# Fitting a minibinder to a bacterial acyltransferase

A surface that mixes hydrocarbon with charge asks two things of a binder: cover the greasy patches, and give any covered charge a partner to replace the water it loses. This site on a bacterial acyltransferase posed that problem, with leucines and aromatic rings lying among acidic side chains and a lysine.

Target sequence: MRNYLRDDCMTKWNRVLPFCDLLFDRWEKAEYLGFGHGSSIYDSSMVFGKVKVGESTWIGPHTILDGSGGLTIGSYCSISAGVQIYSHDSVQWAVSGGKAEYEYQPVSIGDRCYIGPNTIIVKGVNIGDGCVIGAQSLVDRDVPAGSRAWGSPVKIIDNFDGVDDC

Starting binder, 72 residues: SEDEAMRSAVRKISRARELARRLYRNPDDEATRRELRQAAREAAAVFRKHPDDPDAQILEYQALRLLKKYSN

Folding the sequences together gives this model.
Amino acid sequence: MRNYLRDDCMTKWNRVLPFCDLLFDRWEKAEYLGFGHGSSIYDSSMVFGKVKVGESTWIGPHTILDGSGGLTIGSYCSISAGVQIYSHDSVQWAVSGGKAEYEYQPVSIGDRCYIGPNTIIVKGVNIGDGCVIGAQSLVDRDVPAGSRAWGSPVKIIDNFDGVDDC
Amino acid sequence: SEDEAMRSAVRKISRARELARRLYRNPDDEATRRELRQAAREAAAVFRKHPDDPDAQILEYQALRLLKKYSN
Repeated sequence: MRNYLRDDCMTKWNRVLPFCDLLFDRWEKAEYLGFGHGSSIYDSSMVFGKVKVGESTWIGPHTILDGSGGLTIGSYCSISAGVQIYSHDSVQWAVSGGKAEYEYQPVSIGDRCYIGPNTIIVKGVNIGDGCVIGAQSLVDRDVPAGSRAWGSPVKIIDNFDGVDDC
Repeated sequence: SEDEAMRSAVRKISRARELARRLYRNPDDEATRRELRQAAREAAAVFRKHPDDPDAQILEYQALRLLKKYSN
């Protein structure tokens, strides 16, 4: 079976993928999770708790979508490989020796956002519509709609050609 | 041959998945629905002949889910 799936993918798409991405359908996984029409998510991506995703959003391989505190991602987004989105953390639990509770805060990402590979988004962050986040960023604060931002910690760059009313 | 039948079945489940994405946009496309169902039935029939292959069992199940979802 595995060689047949590998050969078909190579012949049709000129790609070699992990076997589970050949065996399972990315669009079916998104549908199972209740994501909007046309959205897809790789088999290697993990989803925790309450995660809402709009239409036609691409969720790359090896991503973490932590909706333990709530996570909303809009439509027409590209969530690149290795992106990690956390809506909770265990910082106070760990430093207290298990005496403090986990901390939860929802994360939101608007429509038409690009989140670059291996970016980390922490709990409570709100990213507006039409944002471009560079690779390997640490997004530790809100990003206004239409922004370009990158870095660890993230720096917001006003890089529009004057589109402030879209 | 058995090899040819399996290669054909893999192409057919792949085709059925592609057709399912088209039906999201055009749910009333009966020609596409009919093609999807035929491809899924033919693929499932081949995968069922391999009950000791866990991957073939998963693919048969997925083909049967497509048939159920896109029934008349």

Every structure and binding effect described here came from calculation rather than experiment.

The binder's first helix ran past target Y4, D8, K12, D25 and W27. Its third helix met the target's hydrophobic M1, L5, F19, L23 and F24, then the acids E28 and E31. Each variant was built from, and compared with, the best design so far, called the working design.

## R17F

R17F, in helix 1, was predicted to impair binding. The arginine had hydrogen-bonded to the backbone of target L23 while resting against target D25. Phenylalanine still touched D25, but its ring has no hydrogen-bond donor, which probably explained the cost. Salt bridges from binder R21 and R65 also disappeared, and R17 stayed.

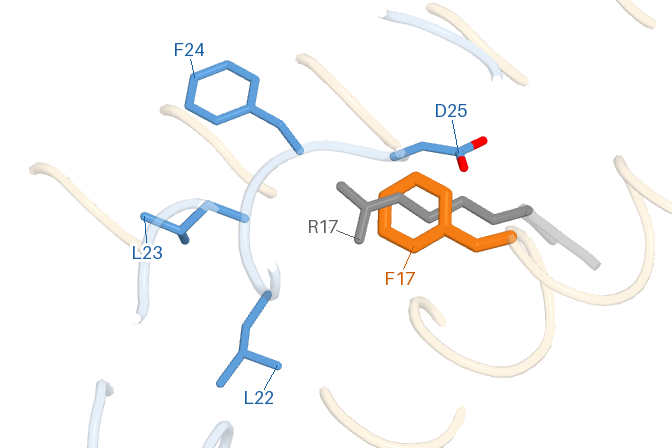
R17F near target L22, L23, F24 and D25, with the old side chain gray, the new one orange and the target's residues blue. The close-ups each come from a single predicted structure, whose polar contacts are dashed; the text follows the consensus of the predictions, so the two can differ.

## R15D

The calculation favored R15D. This helix 1 arginine had made no lasting contact, whereas aspartate formed a salt bridge with target K12. Binder R11 also gained a salt bridge to target D8 and contact with K12. Putting a negative charge in place of a positive one beside the lysine was the likely benefit, and D15 entered the working design.

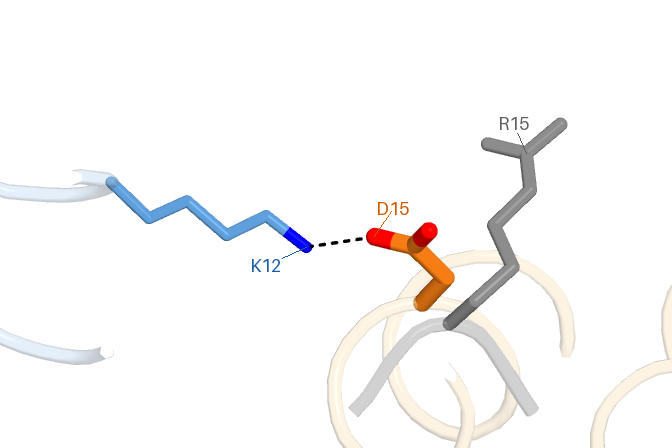
R15D beside target K12.

## Q62E

Q62E was expected to give a weaker binder. The helix 3 glutamine had only grazed target F24 and E28. Glutamate brushed target D25 instead, and binder R65 lost its salt bridge to E28. An added negative charge plausibly sat poorly among these acids, and the mutation was dropped.

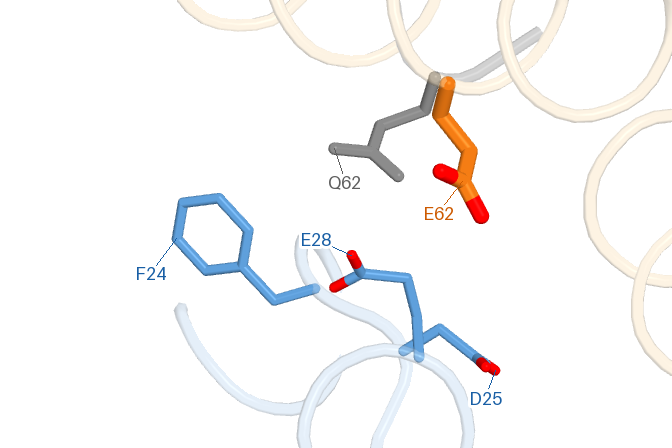
Q62E with target F24, D25 and E28.

## V10L

V10L was predicted to be severely damaging. Valine in helix 1 had nestled against target Y4, L5 and D8. Leucine kept Y4 and L5 but traded D8 for M1, while binder R7 and E18 lost their salt bridges to target D7 and K12. The longer side chain may have nudged the helix out of place. Valine was retained.

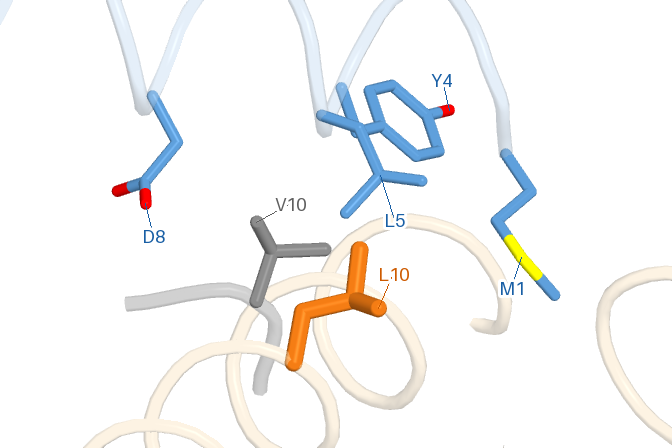
V10L among target M1, Y4, L5 and D8.

## R17M/L59W

The calculation strongly disfavored R17M/L59W, and the variant could not be placed reliably on the target. Methionine could not supply R17's hydrogen bond to the target backbone. Tryptophan may have been too bulky for the spot where helix 3's L59 met target M1, L5 and L23. Either could have been responsible, and neither was kept.

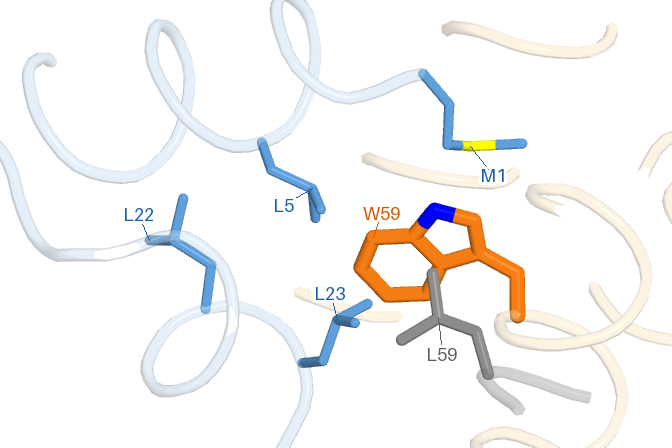
L59W with target M1, L5, L22 and L23.

## R11S/Q62S

R11S/Q62S was predicted to improve binding. In helix 1, position 11 gave up its salt bridge to target D8 and hydrogen-bonded to target K12, including through the backbone. In helix 3, S62 turned a glancing contact into a hydrogen bond with target E28. Binder S14 gained a bond to D8, although binder E18 and D55 lost salt bridges.

Short hydroxyl side chains seemed to suit these polar surroundings, but the benefit could not be assigned to either serine alone. Both were carried forward.

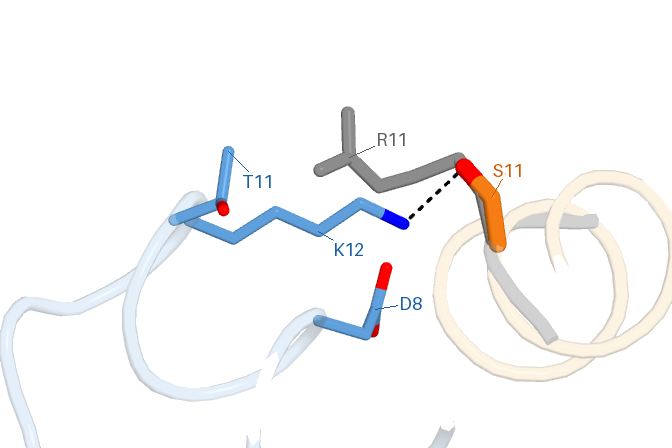
R11S near target D8, T11 and K12.

## S11M

S11M was disfavored by the calculation. Methionine preserved the backbone hydrogen bond with target K12 but lost the one made by the serine side chain, suggesting that the hydroxyl contributed. Contacts around binder V10 and F47 also shifted. The working design kept S11.

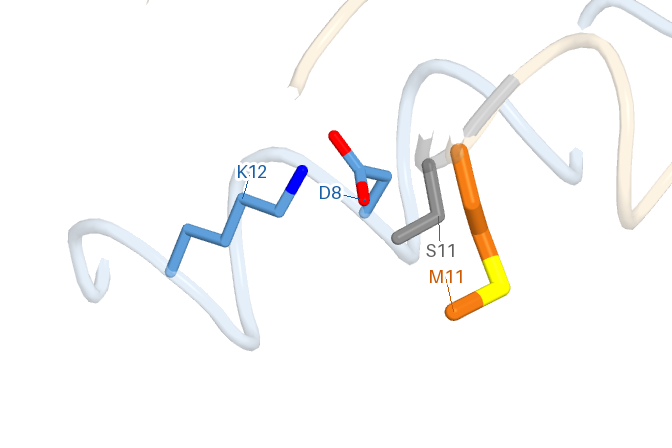
S11M beside target D8 and K12.

## R7E/R17Q/Y24Q/R65M

R7E/R17Q/Y24Q/R65M was expected to be a far weaker binder, and its position on the target was uncertain. In the working design, R7 had leaned on target Y4, R17 had bonded to the backbone of target L22 and L23, Y24 had covered target H37 and G38, and R65 had paired with target E31. Stripping arginines from an acidic interface was a plausible cause, though no single mutation could be blamed. All were discarded.

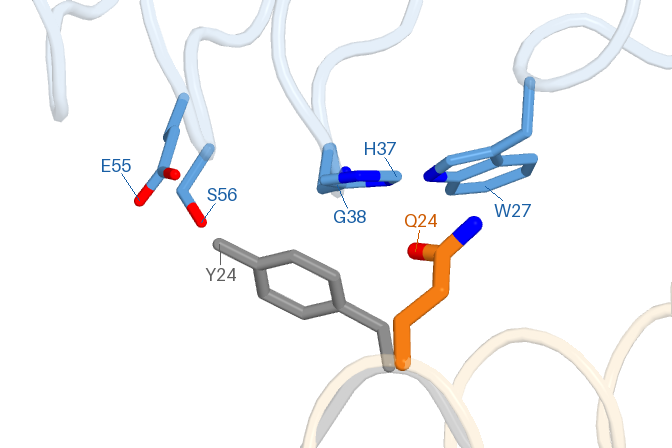
Y24Q, with the variant laid onto the earlier design's pose, near target W27, H37 and G38.

## E30A/A56K

E30A/A56K was predicted to impair binding. Position 30, in helix 2, had no persistent target contact before or after. In helix 3, lysine made fuller contact with target M1 than alanine had. The contacts did not explain the result, and the pair was left behind.

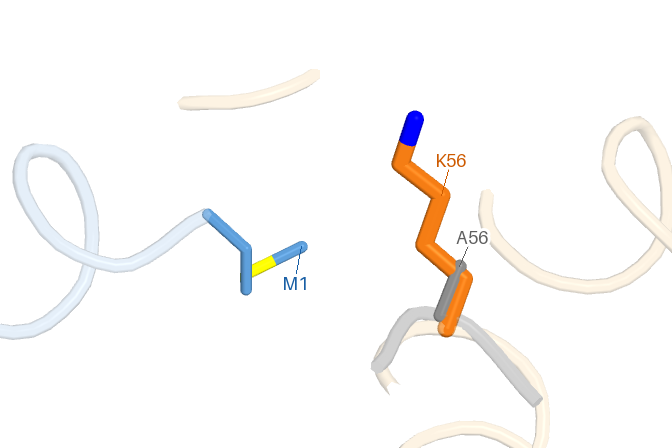
A56K beside target M1.

## D15Q/R17E

D15Q/R17E was predicted to be highly damaging, with no dependable binding geometry. Glutamine removed the charge that had paired with target K12. Glutamate could not donate R17's hydrogen bonds to the target backbone, and would have put an acid next to target D25. Both probably contributed, and the working design stood.

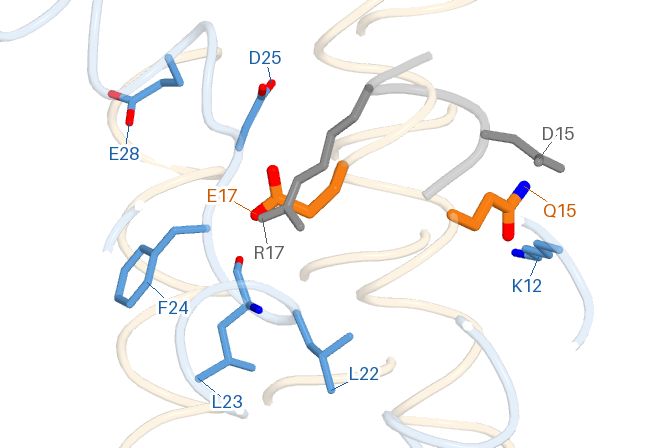
D15Q/R17E with target K12, L22, L23, D25 and E28.

## I13L

I13L was predicted to be tolerated, with essentially no change in binding. Neither side chain at this helix 1 position engaged the target consistently, though neighboring S14 picked up contact with target W13. With no clear gain, isoleucine remained.

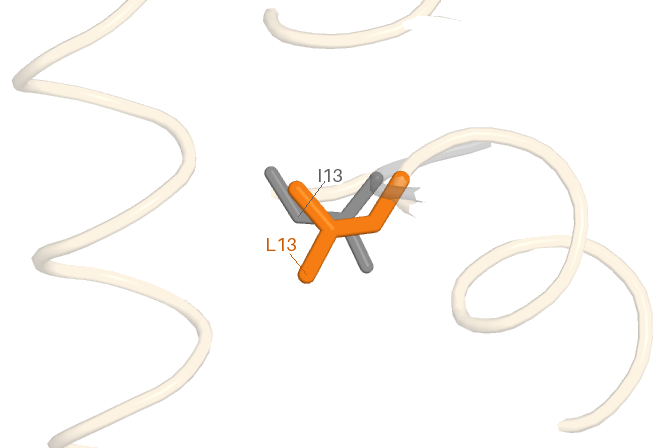
I13L, with no target residue close enough to be drawn.

## D15R

Restoring arginine with D15R was expected to weaken binding. The salt bridge to target K12 gave way to a marginal contact, and binder Y24 lost touch with target H37. This mirrored R15D and supported the inference that the lysine preferred an acidic neighbor here. D15 stayed.

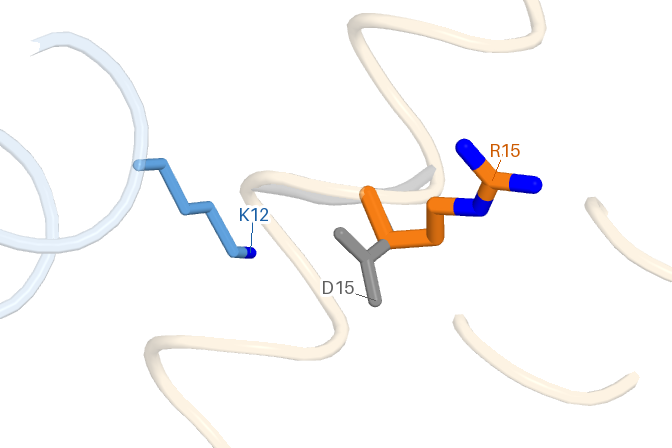
D15R beside target K12.

## S11N/L59I

S11N/L59I was strongly disfavored, and the calculation gave no trustworthy placement. Asparagine may not have reproduced the short serine's bonding to target K12. Isoleucine branches closer to the backbone than leucine and may have fitted poorly against target M1 and L23. Their effects could not be separated, and neither was adopted.

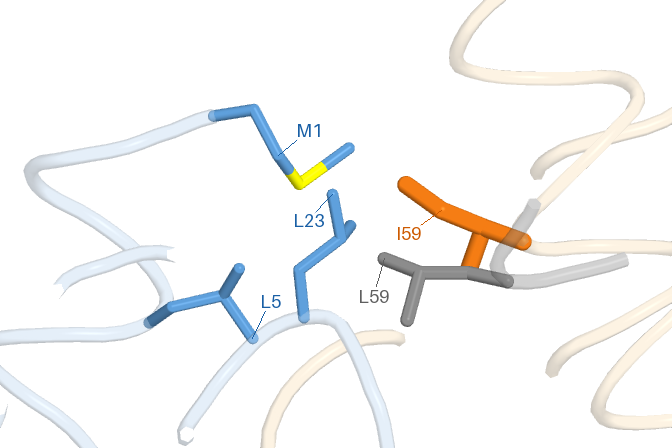
L59I, with the variant laid onto the earlier design's pose, near target M1, L5 and L23.

## E2D/A20R/Y24F/E60R

E2D/A20R/Y24F/E60R was predicted to be advantageous. In helix 1, A20 had made no stable contact, but arginine formed a salt bridge with target D25 and lay against target W27. Binder F24 kept the tyrosine's contacts with target H37 and G38 and added W27. Binder R17 also paired with D25, while binder R21 and R65 lost salt bridges to target D25 and E31.

Positions 2 and 60 had no sustained contacts in either form. Better coverage of the acid and the tryptophan ring was an attractive explanation, but no mutation was tested alone. The whole set joined the working design.

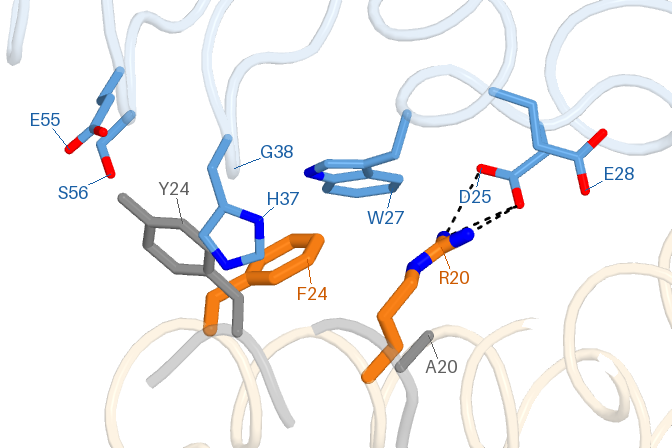
A20R and Y24F with target D25, W27, E28, H37 and G38.

## M6F/E18K/F24Q/D55K

M6F/E18K/F24Q/D55K was predicted to impair binding greatly, leaving the binder's orientation unresolved. Binder M6 had contacted target M1 and Y4, and binder F24 had covered target W27, H37 and G38. Binder D55 had sat against target M1, F19 and L23, while binder E18 had only skimmed target W13. Losing the ring at 24 or adding a lysine near target K12 might have hurt, but the cause remained open. None was kept.

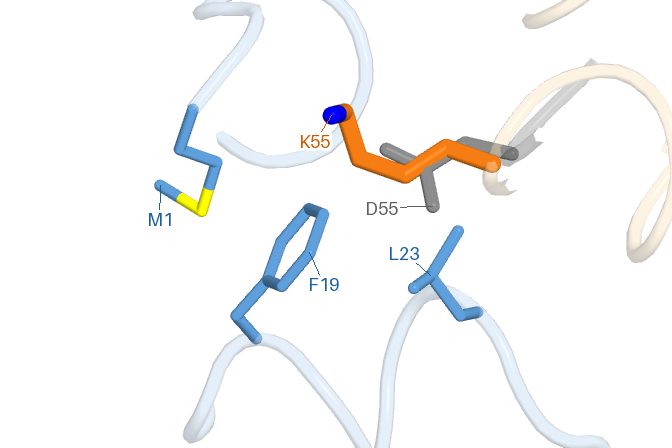
D55K near target M1, F19 and L23.

## D3M/S11D

D3M/S11D was expected to be a much weaker binder. In helix 1, methionine lost D3's hydrogen bond to target Y4 and scarcely reached the ring. Binder D11 kept the backbone bond and formed a salt bridge with target K12, but sat close to the like charge of target D8. Binder R7 also lost its pairing with target D7. Repulsion and lost bonds may together have outweighed the new attractions, and the variant was set aside.

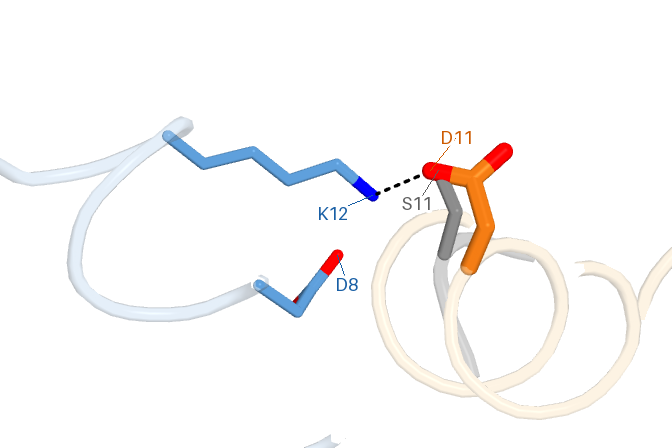
S11D with target D8 and K12.

## The final design

The best design overall carried E2D/R11S/R15D/A20R/Y24F/E60R/Q62S. It was predicted to bind far better than the starting design, with a confidently modelled interface.

Final sequence: SDDEAMRSAVSKISDARELRRRLFRNPDDEATRRELRQAAREAAAVFRKHPDDPDAQILRYSALRLLKKYSN

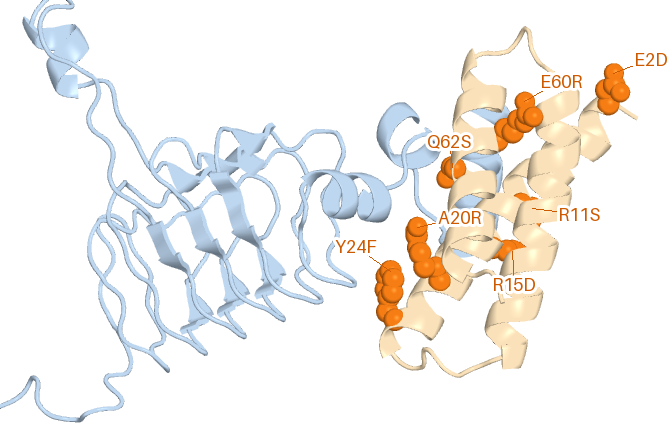
The whole final complex, with the target pale blue, the binder pale orange and side chains that differ from the start as orange spheres.

## What this target wanted

On the hydrophobic patch, the predictions favored a compact valine at binder position 10, against target Y4 and L5. Binder M6, I58 and L59 completed the cover, with D3 hydrogen-bonding to target Y4. Leucine at 10 was strongly disfavored, as were both paired variants that replaced L59.

Around target K12, the predictions favored serine at binder position 11 and aspartate at 15, alongside S14. Placement seemed to matter, because an acid at 11 also approached target D8.

Near target D25 and W27, they favored arginine at binder position 17, which could bond to both the target backbone and the acid. Arginine at 20 and phenylalanine at 24 were favored as part of a group. Target E28 and E31 were met by binder S62, R65 and K69, with the serine likewise supported only in combination.

The calculations argued most directly against extra bulk at binder position 10, methionine at 11, arginine at 15, an acid at 62 and the loss of R17.